The surface that this nanobody covers on its target, an AbiEi antitoxin and transcriptional regulator from a Bacteroidota type IV toxin-antitoxin system, is made of helices and neighboring loops, with exposed leucines lying among charged and polar side chains. All structures and binding outcomes described here are computed predictions, not measurements.

Target sequence: MESVENKIISYIKRKPKGELLFAEDFIAFADTKRINKALERLHDRKQLTRMAMGIYTRPKEDPVVGKVLPTVEQVARAIAKRDKARIVPTGAQALYQLGLTNQVPINVVFYTDASDRKIQVGKRKITFKKGAARNLSYKGKLSTLAIQAMKSIGKDQIRPEEIQLIRKRIEEEDPTLLQHDLRLAPAWIRILLQSKMPDHD

Starting nanobody sequence: EVQLVESGGGLVQAGGSLRLSCAASGFTSNYNLMYWYRQAPGKQRVVVASILNPDVTSYSNSVKGRFTISRDNAKNTVYLQMNSLKPEDTAVYYCARRIFTDDNKGFHWGQGTQVTVSS

Structure prediction before any mutation:
Amino acid sequence: MESVENKIISYIKRKPKGELLFAEDFIAFADTKRINKALERLHDRKQLTRMAMGIYTRPKEDPVVGKVLPTVEQVARAIAKRDKARIVPTGAQALYQLGLTNQVPINVVFYTDASDRKIQVGKRKITFKKGAARNLSYKGKLSTLAIQAMKSIGKDQIRPEEIQLIRKRIEEEDPTLLQHDLRLAPAWIRILLQSKMPDHD
Amino acid sequence: EVQLVESGGGLVQAGGSLRLSCAASGFTSNYNLMYWYRQAPGKQRVVVASILNPDVTSYSNSVKGRFTISRDNAKNTVYLQMNSLKPEDTAVYYCARRIFTDDNKGFHWGQGTQVTVSS
Repeated sequence: MESVENKIISYIKRKPKGELLFAEDFIAFADTKRINKALERLHDRKQLTRMAMGIYTRPKEDPVVGKVLPTVEQVARAIAKRDKARIVPTGAQALYQLGLTNQVPINVVFYTDASDRKIQVGKRKITFKKGAARNLSYKGKLSTLAIQAMKSIGKDQIRPEEIQLIRKRIEEEDPTLLQHDLRLAPAWIRILLQSKMPDHD
Repeated sequence: EVQLVESGGGLVQAGGSLRLSCAASGFTSNYNLMYWYRQAPGKQRVVVASILNPDVTSYSNSVKGRFTISRDNAKNTVYLQMNSLKPEDTAVYYCARRIFTDDNKGFHWGQGTQVTVSS
């Protein structure tokens, strides 16, 4: 009878390096306790890197920089995909993804249509907050980020230069999706993003 | 600790030029939204210029075409080149870093440098 560890090794070798692996992916091989123990042993032997509780990867290797690990954002998206949940970045994460800052958030926050969760990933944390249906109903990728970033900054704190940067970022959005999303946005966001200033070319 | 230190202010005649410098420490300024603000006597502090990443800049209408914001990544320093200065440009000029944390959407401010433009 092949060991649980050897079954896991055979499975993971068929996957690309850098792919995220969940303990639940192996439930056909053994009970949860035996799977977790085998994964811990593979981690201790440096055959896997633990990203979070129950979440592992075989890291890519770069000859200059060494291990290349999945990002915290990639861990969050893999969790959402497995749970068949929609997630939308908000807070500092939305600002980062939109490009208003390059400061990497310590707390990576998403609205979700699934349960509230907090997952520790090294020194950083993923927070899924169950969101109102409105926050999960936006259709445009860039328009969603813009609306969430503006909500995070707030009406009283947002600067005109930040509005200009946000407008520049959403120029690549499909105009139909942008119009749909602006009708769902808070009125102050809709007014600021929907208005056209004369171009002076 | 985060520190912003302005320099390059002084007294200059109208039509003249000054170059302000903002030396940053405790963070990498080229990855942050950085501002120059000014505060004229008896007035509120107002934005002059901003820079995010090497190519994205913005200016207030009162300084467009006369002032240029720039960055030297090797020196971790932000500059404001001020040309064709007018008496109405007289102010304390502040360098600022925009803060985007969940708890704080404010600024880290420098101490300011005085610019005085005489007639």

Residues are numbered sequentially along each chain, without an antibody numbering scheme. At the start, the binder's L33, L52 and V56 gather around target L165, while its Y35 and R98 bond to target E162. Each variant edits the working design, meaning the best binder so far, and edits are carried forward only where stated.

The first variant makes R98T and F100T in CDR3. R98 forms a salt bridge with target E162 and a hydrogen bond to the Q157 backbone, and F100 rests on target L95, L100, T101, I153 and E162. Next to the working design, this variant is predicted to bind worse. It has no reliable modelled pose. Threonine probably replaces neither the arginine's charge nor the ring's broad surface, although the two losses cannot be separated.

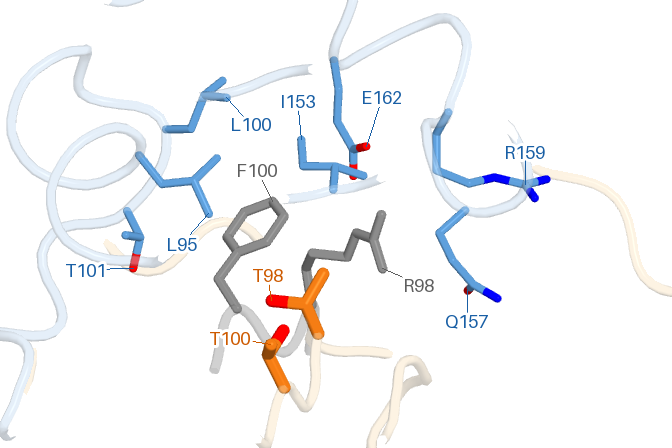
F100T and R98T are laid onto the earlier pose, with old side chains gray, new ones orange and target residues, including L95, I153 and E162, blue. Here and below, any dashes link polar atoms that lie close in one sampled model; the description keeps to bonds found in a majority of the models.

L33V, N53R, S58M and K105E span all three CDRs. L33 touches target E162 and L165, S58 meets target E161, and K105 meets target I153, whereas N53 has no steady partner. Together the edits are predicted to destabilize the complex. The binder cannot be placed with confidence, so no contacts explain the decline.

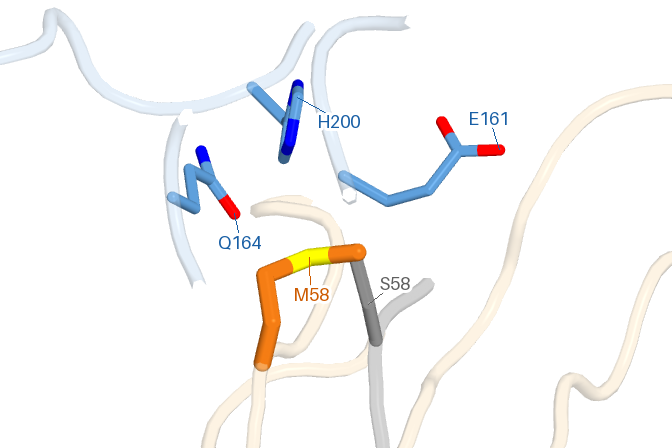
S58M is shown with target E161, Q164 and H200.

N32G in CDR1 is paired with V56I in CDR2. N32 hydrogen-bonds to target Q103, and V56 lies against target L165. For this variant, the predicted affinity improves greatly, and it becomes the working design. G32 only grazes the target loop from G99 to N102, but its neighbor L33 gains a backbone-to-backbone hydrogen bond with target L100. I56 reaches target K168 and R169 as well as L165. Glycine may let the backbones approach while isoleucine covers more of the helix, though neither edit is tested alone.

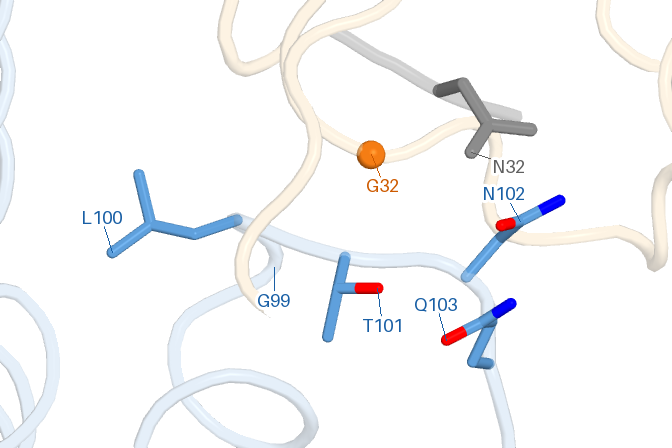
N32G is shown beside the target loop from G99 to Q103.

G32L and I56F enlarge the same positions, the glycine skirting the target loop and the isoleucine on target L165, K168 and R169. Predicted binding under these edits is roughly preserved, and the working design stands. L32 rests on target T101 and N102, and F56 on target Q164, L165 and K168. The backbone bond to target L100 disappears, a loss that the new packing may offset.

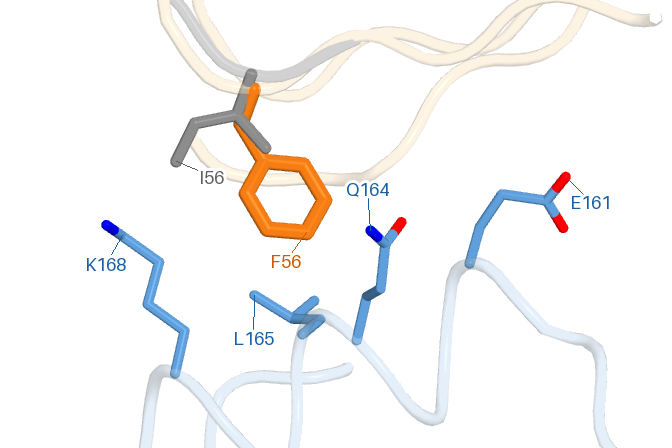
I56F is shown with target Q164, L165 and K168, the old binder laid onto the new pose.

R97Y and R98S replace adjacent CDR3 arginines. R97 brushes target N102, while R98 engages target E162 and the Q157 backbone. In silico, affinity falls far below that of the working design. No dependable pose emerges. Removing the positive partner of target E162 is a plausible cause, but R97Y may contribute.

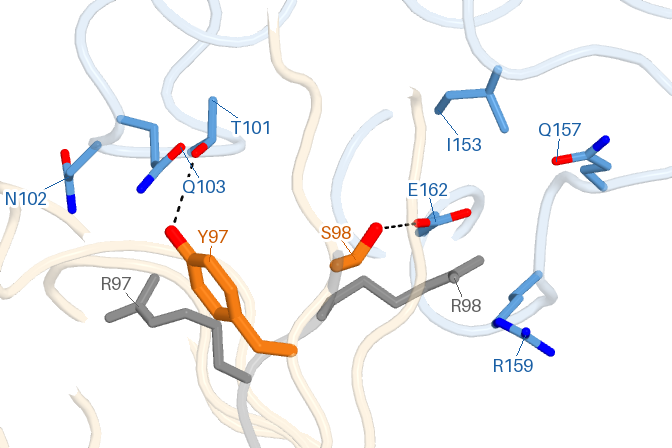
R98S and R97Y are shown with target N102, Q157 and E162.

The next variant combines G32L, S50I, I56Y and R98K. G32 skirts the target loop, S50 in CDR2 lightly touches target E161 and L165, I56 covers target L165, K168 and R169, and R98 pairs with target E162. The binder's predicted hold on the target is much weaker. Its placement is uncertain. Lysine keeps the charge but lacks arginine's flat array of hydrogen-bond donors, which could matter, as could the added bulk elsewhere.

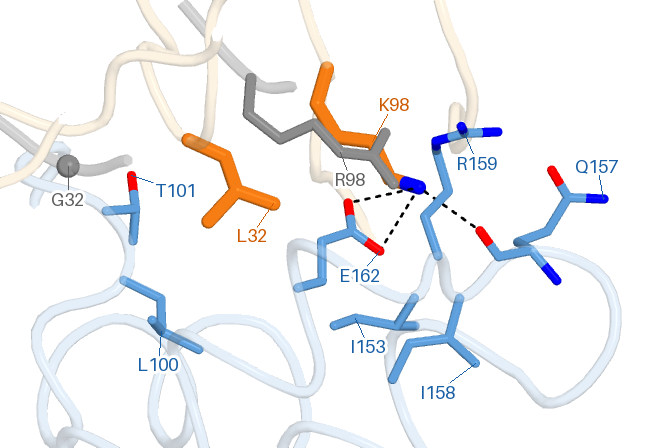
R98K and G32L are shown with target L100, T101, Q157 and E162.

Y31F and G32L alter CDR1, where Y31 brushes target N102 and G32 lies along the same loop. Compared with the working design, this variant is expected to bind worse. F31 stays marginal and L32 meets target T101 and N102, but target L100 loses its backbone bond to binder L33 and its packing with binder L33 and L52. The new leucine may hold the binder away from that residue, here without the possible compensation of I56F.

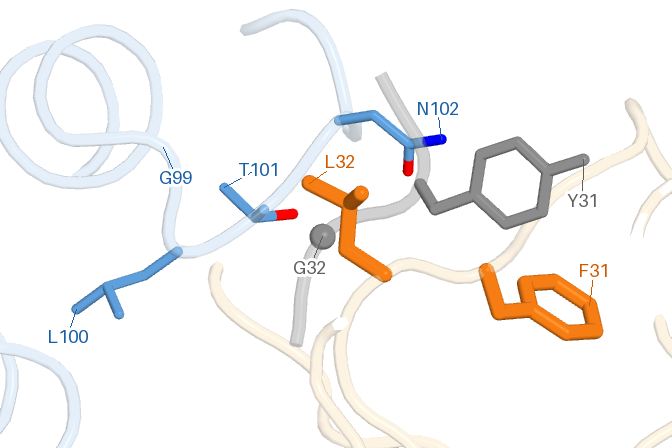
G32L and Y31F are shown with target G99, L100, T101 and N102.

Y31D, S50G, T57P and R98K come together. Y31 and S50 make only light contacts, the backbone of T57 in CDR2 hydrogen-bonds to target K168, and R98 bonds to target E162 and Q157. The computed outcome is a strongly destabilized complex. The binder adopts a different pose, with D31 near the like-charged target E73, G50 and K98 grazing target V65 and D62 respectively, and P57 without a steady partner. The edits seem to undermine the original site, but the relocation obscures their individual roles.

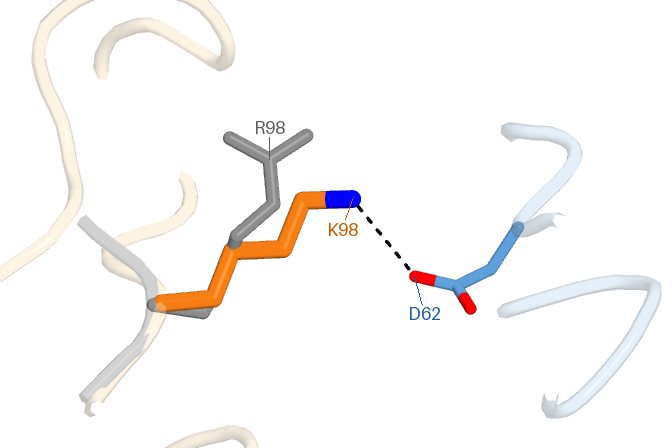
R98K is shown with target D62, the old binder laid onto the new pose.

I56F, S58K and Y59T in CDR2 accompany K105N in CDR3. I56 and S58 both lie on target L165, Y59 has no steady contact, and K105 rests on target I153 and Q157. For this variant, the modelled affinity declines sharply. F56 meets target Q164 and L165, K58 makes only glancing contacts, and N105 bonds to the target backbone at S152 and I153. Those bonds apparently fail to make up for binder L33 and L52 losing their grip on target L100.

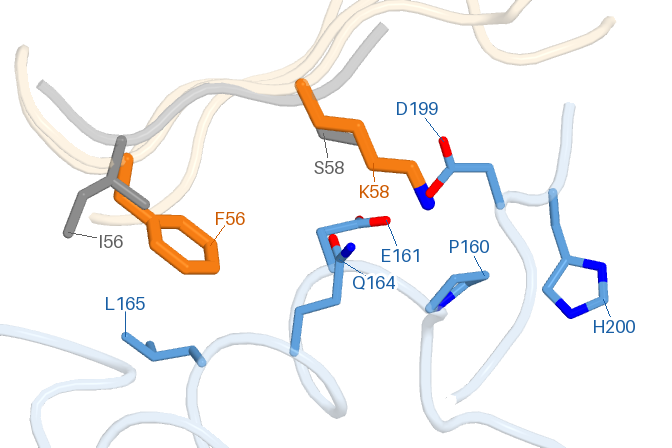
I56F and S58K are shown with target E161, Q164, L165 and H200, the old binder laid onto the new pose.

N30G, Y31N and L33I in CDR1 accompany S58D in CDR2. N30 and Y31 brush target N102, L33 sits on target L100 and E162, and S58 touches target L165. Predicted binding under these edits is improved, and all four enter the working design. G30 has no steady contact, N31 rests on target N102, and I33 keeps the backbone bond while also reaching target L165. D58 meets target Q164, forms a salt bridge with K168 and hydrogen-bonds to H200. Elsewhere, binder T28 and framework Y37 gain bonds to target N102 and E161, respectively. Charge pairing and fuller packing are likely contributors, though no edit is isolated.

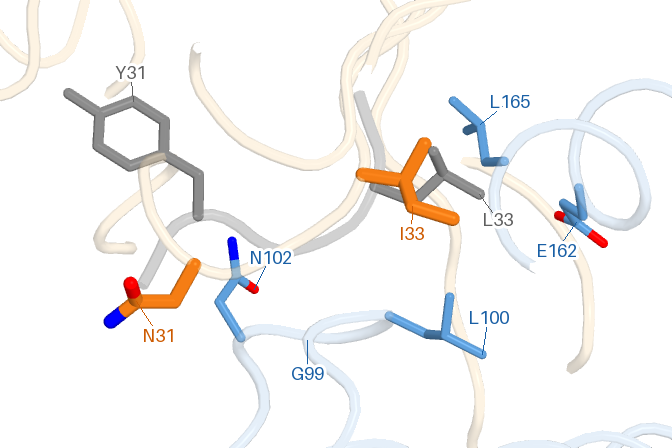
L33I and Y31N are shown with target L100, N102, E162 and L165.

I56Y and T57D change the part of CDR2 where I56 covers target L165, K168 and R169 and the T57 backbone bonds to target K168. In silico, affinity drops far below that of the working design. Y56 retains only target R169, D57 scarcely reaches target K168, and binder L52 leaves target L165 and R169. The larger ring or the added charge may unseat CDR2 from the helix.

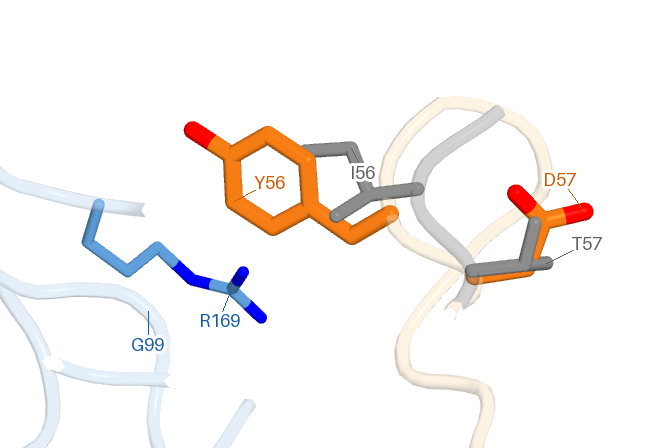
I56Y and T57D are shown with target G99 and R169, the old binder laid onto the new pose.

N31L and F100Y replace the asparagine on target N102 and the ring on target L95, L100 and I153. In this variant, the binder's modelled hold is much weaker. L31 makes little contact, while Y100 keeps the ring's packing and adds a hydrogen bond to target E162. Binder Y35 loses its own bond to that glutamate, so the new hydroxyl may disturb an existing polar network. Leucine may also suit the polar target N102 poorly.

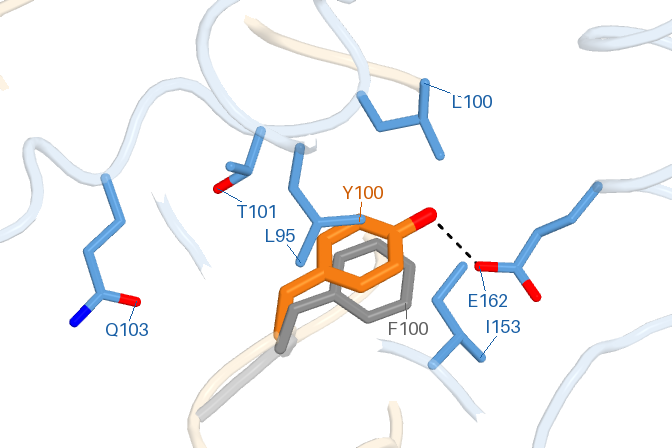
F100Y is shown with target L95, L100, I153 and E162.

T28K, S29P, Y35R and R98P affect CDR1 and CDR3. The T28 backbone bonds to target N102, which S29 brushes, Y35 lies on target E161, and both Y35 and R98 bond to target E162. Next to the working design, this variant is predicted to bind far worse. No trustworthy pose results. Both hydrogen-bonding partners of the glutamate are replaced and the prolines may distort the loops, changes that an arginine at position 35 apparently cannot rescue.

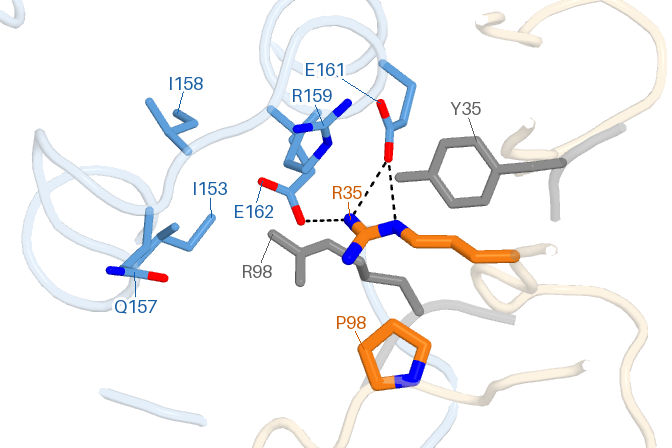
R98P and Y35R are shown with target Q157, E161 and E162.

Another variant carries N31Y, G32L, I33L and D58H. N31, G32 and I33 follow the target loop around L100 and N102, and D58 engages target Q164, K168 and H200. The edits are predicted to destabilize the complex severely. In a shifted pose, Y31 has no steady contact, L32 lies on the loop, and L33 sits on target E161 and E162 without its backbone bond. H58 bonds to target Q164 but makes no salt bridge. Disrupting the loop and helix attachments together probably accounts for the decline.

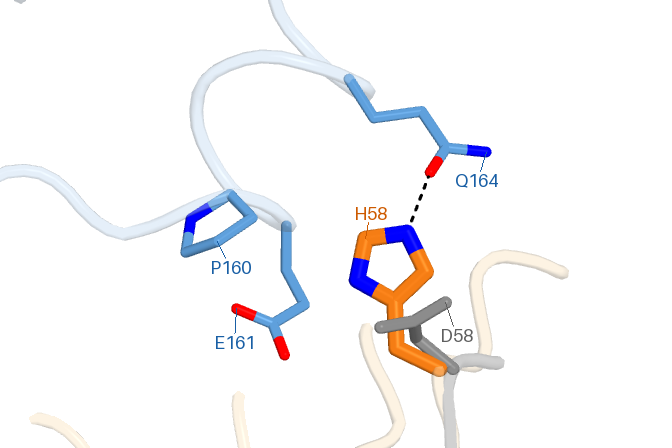
D58H is shown with target P160, E161 and Q164, the old binder laid onto the new pose.

I33L and D58E are joined by I99A and F107L in CDR3. I33 bonds to target L100, D58 pairs with target K168, I99 lacks a steady partner, and F107 rests on target R159. For this variant, the computed affinity declines steeply. The pose shifts, L33 bonds to the backbone of target G99 instead, E58 and A99 only graze target Q164 and Q103 respectively, and L107 loses steady contact. Side-chain shape and length may matter here even when chemical character is conserved.

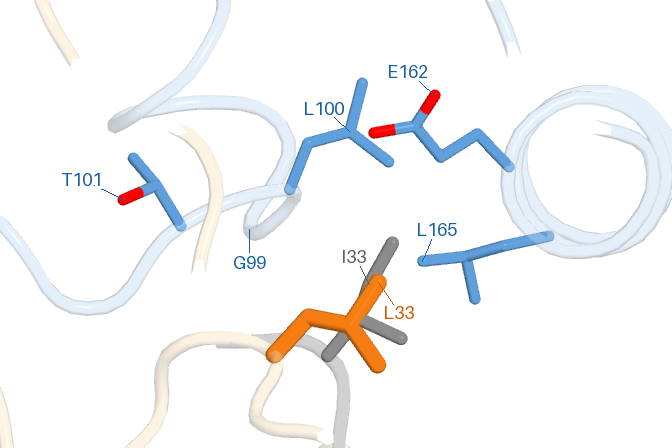
I33L is shown with target G99, L100, E162 and L165.

T28R, I33Y, R97E and F100R are made together. T28 and R97 hydrogen-bond to target N102, while I33 and F100 both lie against target L100. Predicted binding under these edits is severely impaired. The binder's position is unresolved. A charged arginine would probably be costly among target L95, L100 and I153, but the other edits could share responsibility.

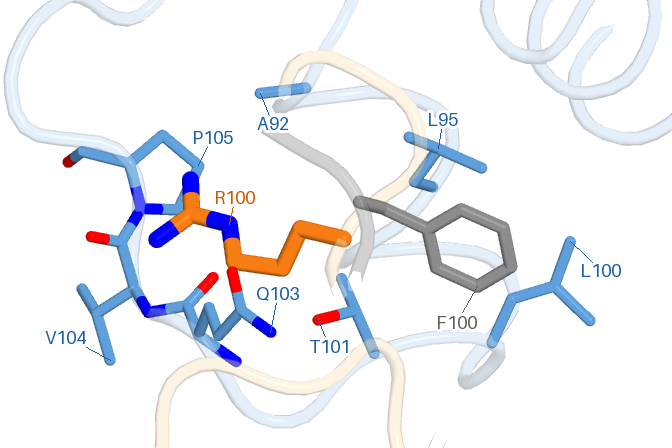
F100R is laid onto the earlier pose, with target A92, L95, L100 and T101.

G32L and I33M alter the glycine beside the target loop and the isoleucine on target L100, E162 and L165. In silico, affinity is far lower than in the working design. L32 only brushes target N102. M33 still touches target L100 and E162 but loses L165 and the backbone bond, and binder L52 leaves target L100. Bulk at position 32 may again hinder backbone pairing, and flexible methionine may fit less snugly than isoleucine.

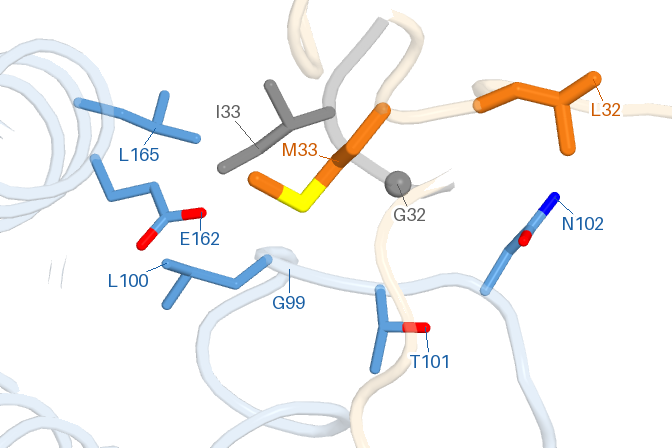
I33M and G32L are shown with target L100, N102, E162 and L165.

T57L and K105S change the threonine whose backbone bonds to target K168 and the lysine lying across target I153 and Q157. The binder's expected hold on the target is much weaker. L57 keeps the backbone bond, but S105 has no steady contact and binder L52 loses target L165. Serine is presumably too short to supply lysine's packing, although these modest changes do not fully explain so large a decline.

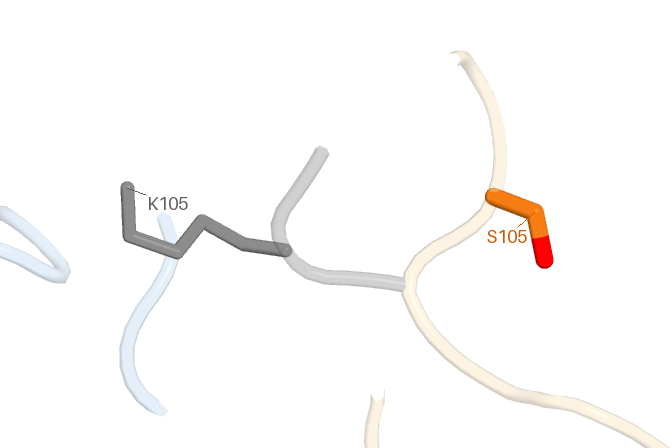
K105S is shown with the old binder laid onto the new pose and no target residue near enough to draw.

The best design overall carries N32G and V56I together with N30G, Y31N, L33I and S58D. It is predicted to bind far better than the starting nanobody, and its interface is modelled with moderate confidence.

Best design sequence: EVQLVESGGGLVQAGGSLRLSCAASGFTSGNGIMYWYRQAPGKQRVVVASILNPDITDYSNSVKGRFTISRDNAKNTVYLQMNSLKPEDTAVYYCARRIFTDDNKGFHWGQGTQVTVSS

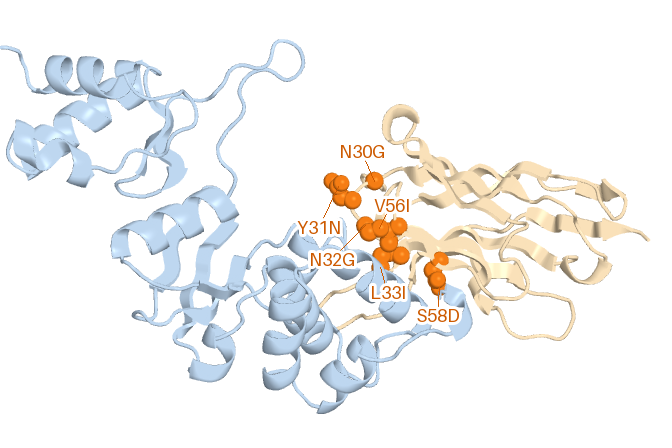
The whole final complex is shown with the target pale blue, the binder pale orange and side chains that differ from the start as orange spheres.

Because every variant combines edits, the preferences of individual positions remain inferences. The predictions favor a binder whose CDR1 lies close along the target loop, with glycine at position 32, isoleucine at 33 pairing its backbone with target L100, and polar N31 against target N102. They also favor nonpolar cover for the target's leucines, supplied by binder L52 and I56 around target L165 and by binder F100 on target L95, L100 and I153. Around this center, the favored binder provides matched polar partners: R98 and Y35 for target E162, Y37 for target R159 and E161, and a short acidic side chain at 58 for target K168 and H200. Its long K105 and aromatic F107 add packing on target I153 and R159, respectively.

The predictions argue against replacing binder R98, even with lysine, or making position 100 more polar, since every variant that does so fares worse. Leucine at 32 and aromatic rings at 56 appear only in variants that at best break even. On this surface, new contacts are generally not favored when they come at the expense of the backbone pairing with target L100 or the bonds around target E162.